Engineer: A lone tyrosine sits among the charged and polar side chains of a helix in our target, the sulfurtransferase TusA, and a nanobody is modelled against it.

The target sequence is MEREIGKPDLEFDARGMKCPMPVIKARKYLDQLKTGQILLILADDPGAKKDFPAFCSQTGHELIASQEENGVFKFYIRKR

The starting nanobody is EVQLVESGGGLVQAGGSLRLFCAASGFSISNYNMAWLRQAPGKRREWVAYIDDDGAIRYADSVRDRFTISRDNAKNTVSLQMNSLKPEDTAIYFCAAISISVGVKDLDEETILHWGQGTQVTVSS

Co-folded model of the target and the binder:
């Protein structure tokens, strides 16, 4: 059985956006969340796979999961 | 004149589906965050689904994975697709417009700028 990540508190579809726009939107939405809440970002720019781990490392937000299915990347980020 | 008008409510058996619509007039929803709230008999009104002006979405835990909110700024409408309906989803459903300055962490009924009249959804077992 796959690990349950928990339901996101906010979801944003960043498909069609190119670097750095998905990370800019993620920052905007994490600022709207309380500590411990989860943002889900969908992206299809391959650059997102490196950008989101770097963003989380730099900001202290936790990248709790990343998934890829049919060219769509899902990033689950917990607000610090 | 600013108006939000809900439609699509009705009687449906448990497990069924309904699609609610909210039509706005007198203002453009493109400049607002939008939401659906509901009030069940004997209960306080609760947030059901939220969608901001950029399309970020939040659902109440009780409806997550069963309901889908969407907005169509060109048609000035918001919709709520409700699947796998349960008797506890029985309520009056309201469409609401919220200032784009109010983020998801600050949502409260007091932040709502415009309300609809509501549409009744009744789910029978």

What surrounds that tyrosine?

Analyst: Target Y29 has helical neighbours K25, K28 and Q32, with the strand L10, E11 and F12 nearby. The binder's CDR2 spans helix and strand, CDR3 reaches target L10 and Q32, and the framework meets target loop residues K7 and P8. All structures and outcomes here are computed predictions, with none measured in an experiment.

Engineer: Binder D54, in CDR2, forms salt bridges with target K25 and K28. What does D54→E do?

Analyst: It scores below the start, and its pose is uncertain. The charge is unchanged, so the extra length may suit these lysines less well.

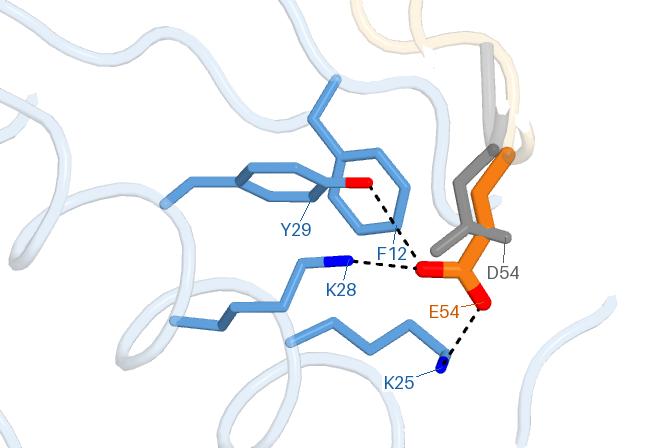
D54→E near target K25, K28 and Y29, with the old side chain gray, the new one orange and target residues blue. Here and below, any dashes link polar atoms that lie close in one sampled model; a bond that most other predictions lack is treated as absent in the text.

Engineer: In CDR3, binder K105 lies against target Q32, and their backbones share a hydrogen bond. What about K105→R?

Analyst: Predicted binding is about the same, so lysine stays. Arginine contacts target Q32 and K34 but approaches the positive K79, which may offset any benefit.

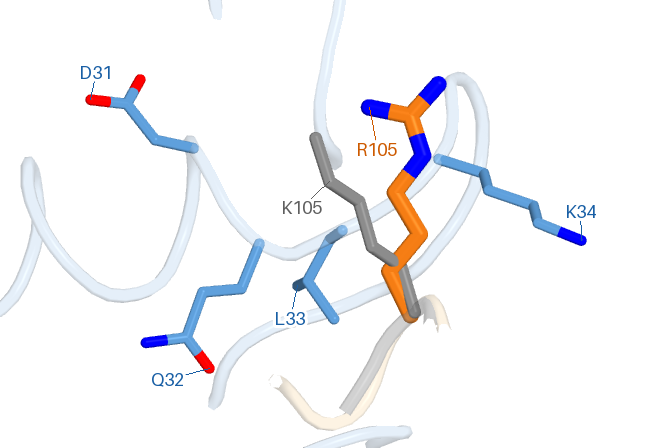
K105→R beside target Q32 and K34.

Engineer: Binder Y59, in CDR2, only grazes target E11. How does Y59→G fare?

Analyst: It scores far below the start, with no reliable pose. So light a contact does not explain that; perhaps the ring supports the binder's own structure.

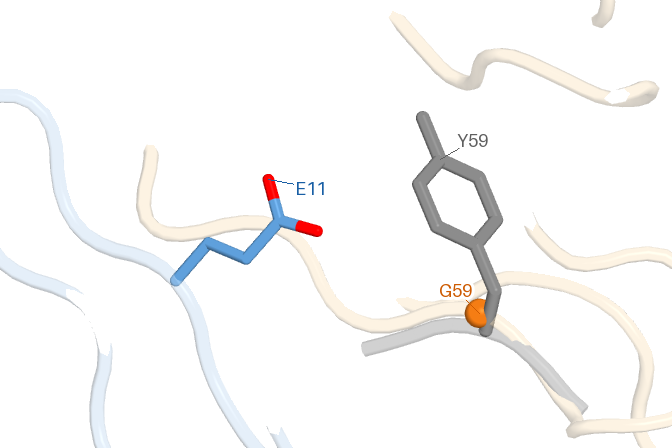
Y59→G near target E11, laid onto the earlier design's pose.

Engineer: Binder A56 nestles against target L10, F12 and Y29. And A56→L?

Analyst: The calculation disfavors it and cannot place the mutant with confidence. Leucine suits a hydrophobic patch chemically, but may be too bulky for this one.

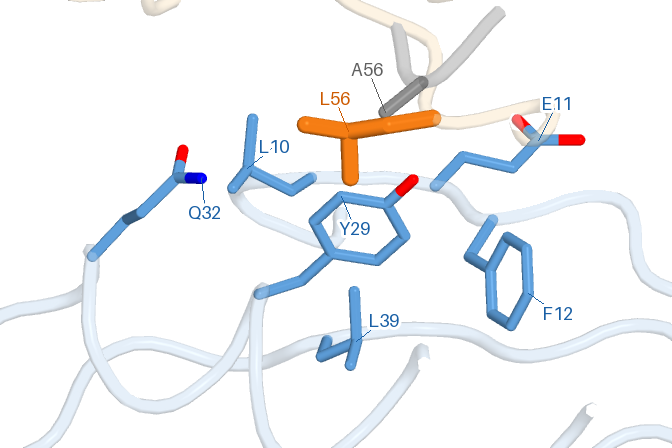
A56→L among target L10, F12 and Y29.

Engineer: Back at binder K105, next to target Q32, what happens with K105→N?

Analyst: Predicted binding is far stronger, making this the best design so far. Asparagine hydrogen-bonds to the target's Q32 backbone and to Q37, and rests against K34. A short, neutral amide probably fits these polar groups better than a long cation beside a target lysine.

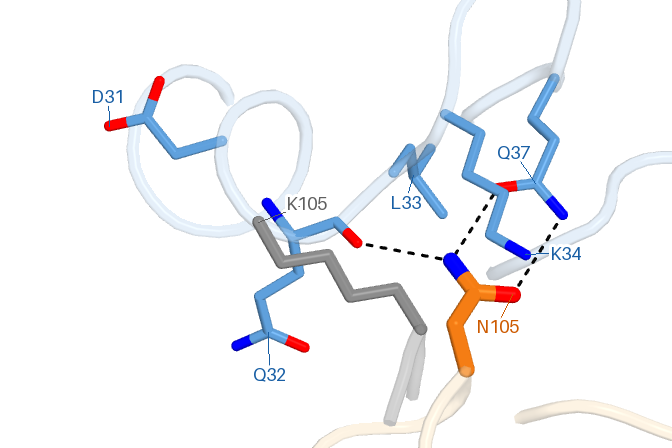
K105→N with target Q32, K34 and Q37.

Engineer: With N105 carried forward, what does Y59→T do at the binder's light contact with target E11?

Analyst: It is predicted to be very harmful, and no dependable pose emerges. Threonine offers a hydroxyl, yet fares like glycine, suggesting that the large ring matters.

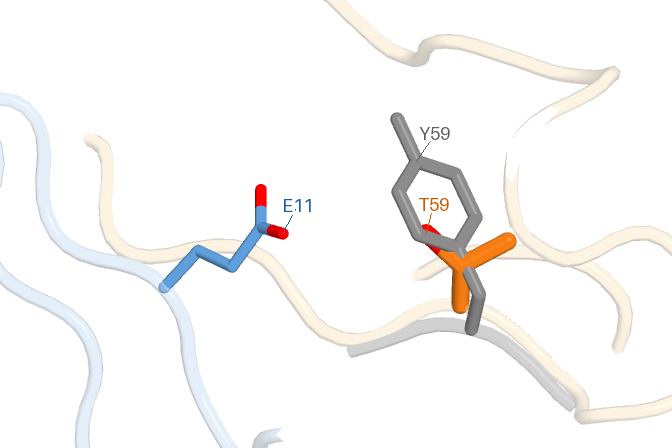
Y59→T beside target E11.

Engineer: Binder A56 now touches target L10 and Y29, while binder R58 lies along target D9 and hydrogen-bonds to its backbone. What of A56→V + R58→N?

Analyst: The pair scores far below the best design so far, and its placement is unresolved. Valine may crowd the patch, as suspected for leucine, but the two effects cannot be separated.

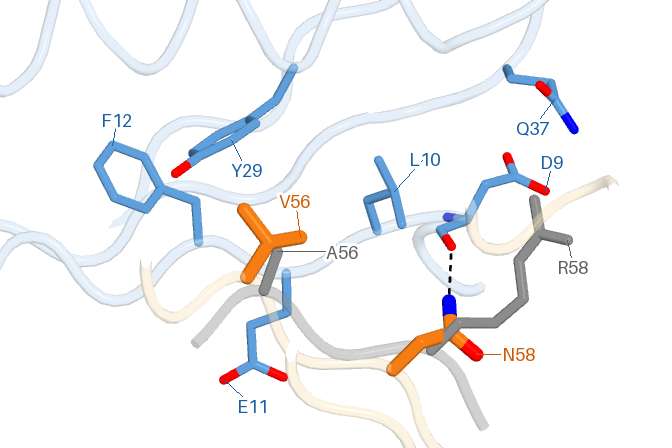
A56→V + R58→N near target D9, L10, F12 and Y29.

Engineer: Binder I57 pairs its backbone with that of target E11, next to the R58 bond to target D9. How about I57→K + R58→L?

Analyst: This mutant is predicted to bind worse. K57 keeps the backbone pairing. L58 still touches D9 but loses the hydrogen bond, and binder V104 comes away from target L10. Those losses are plausible causes, though neither substitution is isolated.

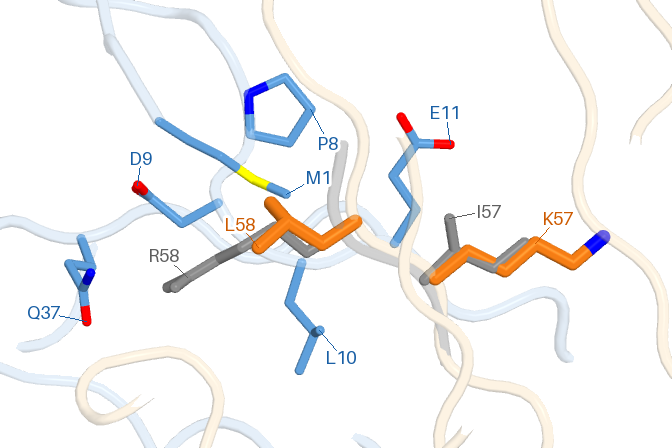
I57→K + R58→L along target D9, L10 and E11.

Engineer: Suppose D54→E + R58→Y changes the binder's partners for both the helix lysines and target D9?

Analyst: Predicted binding is weaker. E54 keeps both salt bridges, and binder R64 gains one with target E11, but Y58 only brushes target D9 and L10. The lost D9 hydrogen bond may contribute, and glutamate was already disfavored alone.

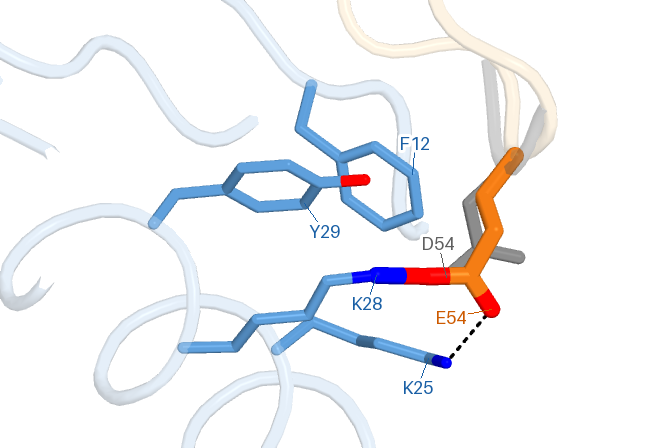
D54→E facing target K25 and K28.

Engineer: And R58→K alone, at that bond to the target's D9 backbone?

Analyst: It scores below the best design so far. Lysine stays against D9 and forms a salt bridge, but lacks the backbone hydrogen bond. Charge pairing seems a poor replacement here.

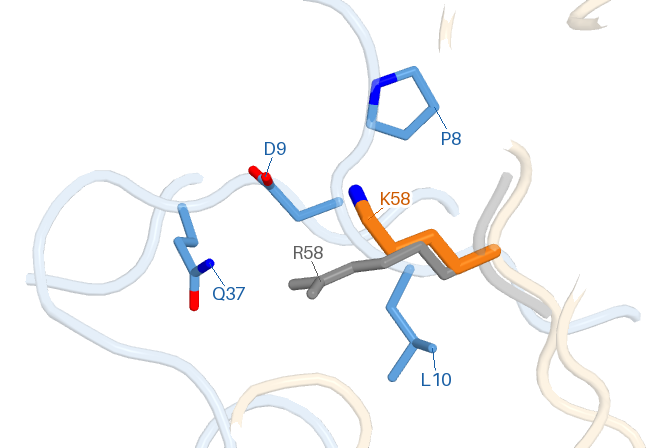
R58→K near target D9 and L10.

Engineer: Binder L113, in CDR3, has no lasting contact with the target. What does L113→D do?

Analyst: It is predicted to be helpful and joins N105 in the best design so far. Aspartate makes no stable contact either, so contacts do not explain the gain. An effect on loop shape, or distant attraction to this lysine-rich site, is possible.

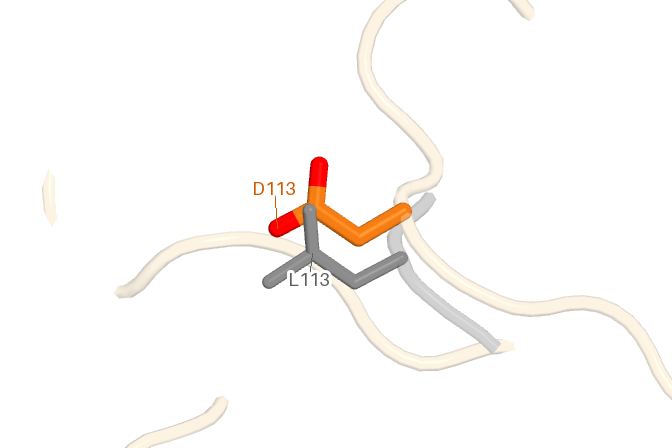
L113→D, with no target residue close enough to draw.

Engineer: Binder I57 has its backbone bond to target E11, and binder G103 has no regular partner. What about I57→K + G103→N?

Analyst: The calculation favors the pair, and both are carried forward. K57 preserves the backbone pairing, while N103 settles against target Q32 and hydrogen-bonds to its backbone. That new contact could explain the gain, but neither substitution appears alone, so the credit stays shared.

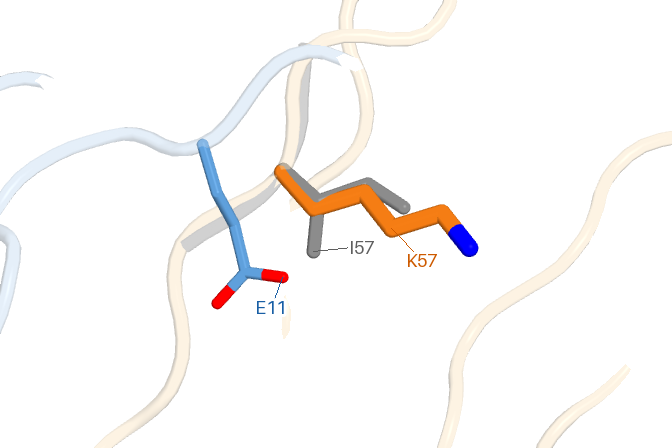
I57→K beside target E11.

Engineer: Binder D52 leans on target Y29 and hydrogen-bonds to it. How does D52→V compare?

Analyst: It is predicted to bind worse. Valine only skims target L10, and binder D54 takes over the Y29 contacts. Valine's side chain cannot accept a hydrogen bond, and the rearrangement apparently does not make up for that.

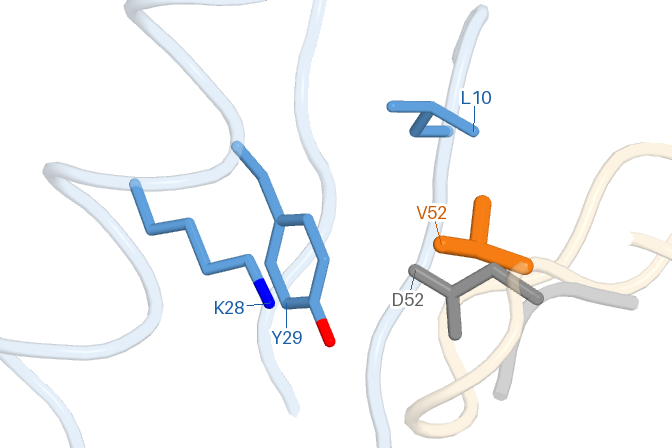
D52→V near target L10, K28 and Y29.

Engineer: Binder V104 sits against target L10. What follows from V104→Y?

Analyst: Predicted binding is far weaker. Tyrosine touches target D9, L10 and L33 and bonds to the D9 backbone, while binder R58 and N103 lose their bonds to the target backbone. The larger ring probably makes room by displacing its neighbours.

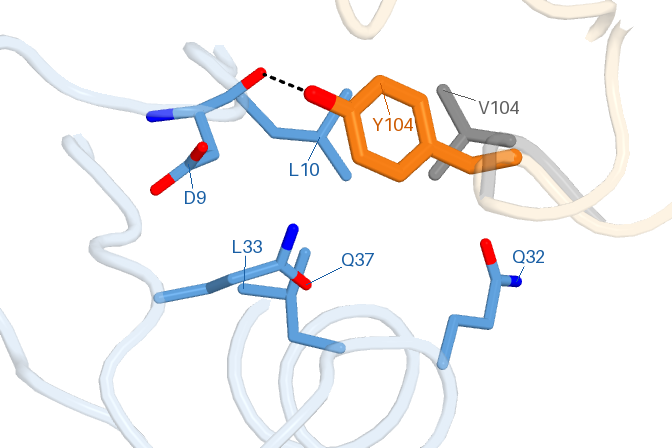
V104→Y among target D9, L10 and L33.

Engineer: Binder N105 bonds to target Q32 and Q37 and touches K34. And N105→Y?

Analyst: The calculation strongly disfavors it. The ring lies against K34 and Q37 without asparagine's hydrogen bonds, and binder R58 and N103 again lose theirs. This spot seems to prefer a compact polar group.

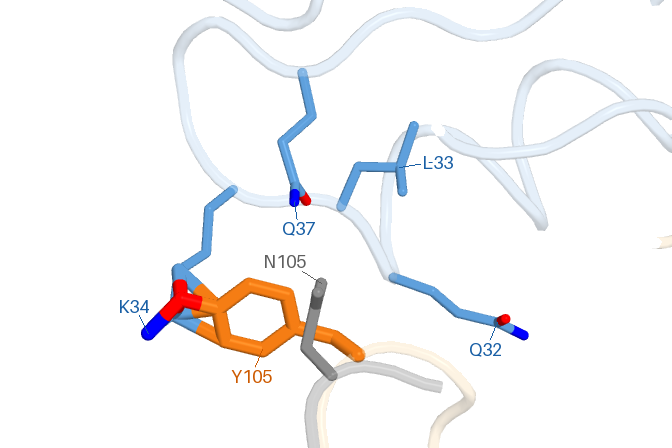
N105→Y with target Q32, K34 and Q37.

Engineer: Binder R58 holds the target's D9 backbone, and binder Y59 now rests on target E11. What does R58→I + Y59→R give?

Analyst: It scores far below the best design so far. I58 contacts target L10 in place of D9, R59 forms a salt bridge with E11, and binder N103 loses its hydrogen bond. Losing both the ring and the D9 bond likely outweighs the new charge pair.

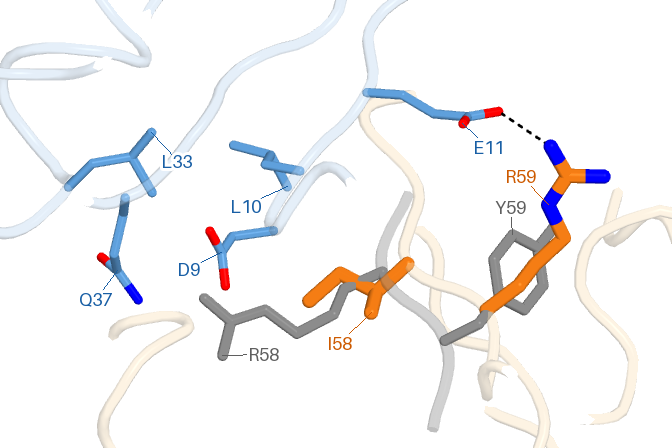
R58→I + Y59→R along target D9, L10 and E11.

Engineer: What if D52→E + Y59→N replaces the binder's partners for target Y29 and E11?

Analyst: That is predicted to be very harmful. E52 bonds to target Q32, leaving Y29 to binder D54. N59 makes a backbone hydrogen bond with target K7, while binder R64 loses target K7, P8 and E11. Either substitution could be responsible, though the result matches the other Y59 replacements.

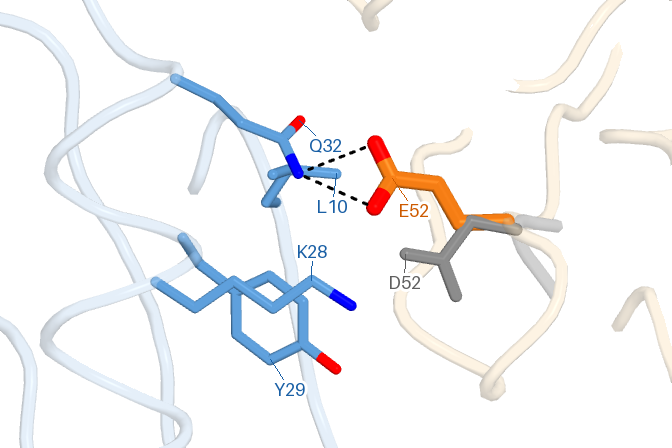
D52→E near target Y29 and Q32.

Engineer: How does R58→S fare at the binder's contact with target D9 and its backbone?

Analyst: It is predicted to be harmless but no better, so arginine stays. Serine keeps the D9 backbone bond, suggesting that this matters more than size or charge. Binder N103 loses its bond to target Q32, so that bond may be dispensable.

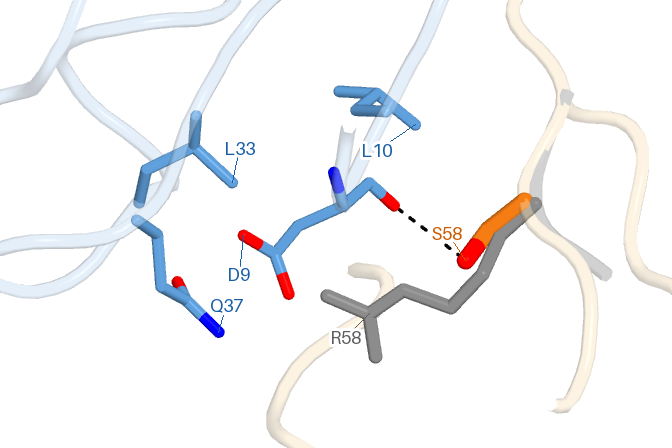
R58→S beside target D9 and L10.

Engineer: Which design is best overall?

Analyst: The one carrying I57→K + G103→N + K105→N + L113→D, which has a confidently modelled interface and is predicted to bind far better than the start.

Its sequence is EVQLVESGGGLVQAGGSLRLFCAASGFSISNYNMAWLRQAPGKRREWVAYIDDDGAKRYADSVRDRFTISRDNAKNTVSLQMNSLKPEDTAIYFCAAISISVNVNDLDEETIDHWGQGTQVTVSS

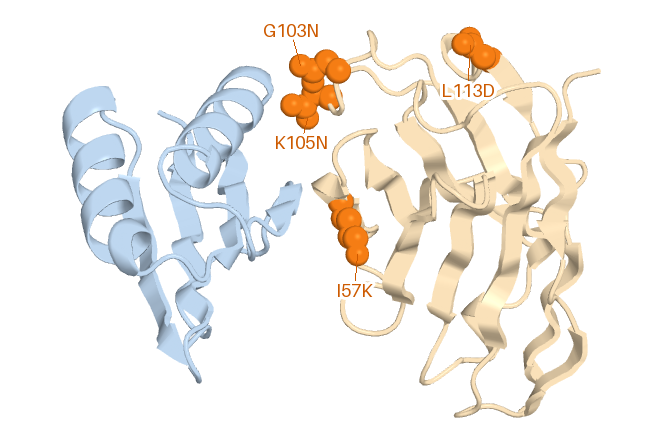
The whole final complex, with the target pale blue, the binder pale orange and side chains that differ from the start as orange spheres.

Engineer: What does this target want from a binder?

Analyst: In CDR2, the predictions favor short acids facing the helix: D52 for target Y29, and D54 for target K25 and K28. They also favor a small A56 and the ring of Y59. Binder position 57 pairs with target E11 through its backbone, as either isoleucine or lysine, while position 58 does best donating a hydrogen bond to the target's D9 backbone, as arginine or serine. Framework R64 adds contacts with target K7, P8 and E11.

In CDR3, they favor a compact hydrophobic V104 against target L10 and, most clearly, the amide of N105 between target Q32 and Q37. Binder N103 is favored together with K57, and D113 is favored without a steady contact.

The calculations argue against extra bulk at binder positions 56 and 104, tyrosine at 105, a longer acid at 54, and replacing Y59. Nor do they reward a new salt bridge when the hydrogen bond to the target's D9 backbone is lost.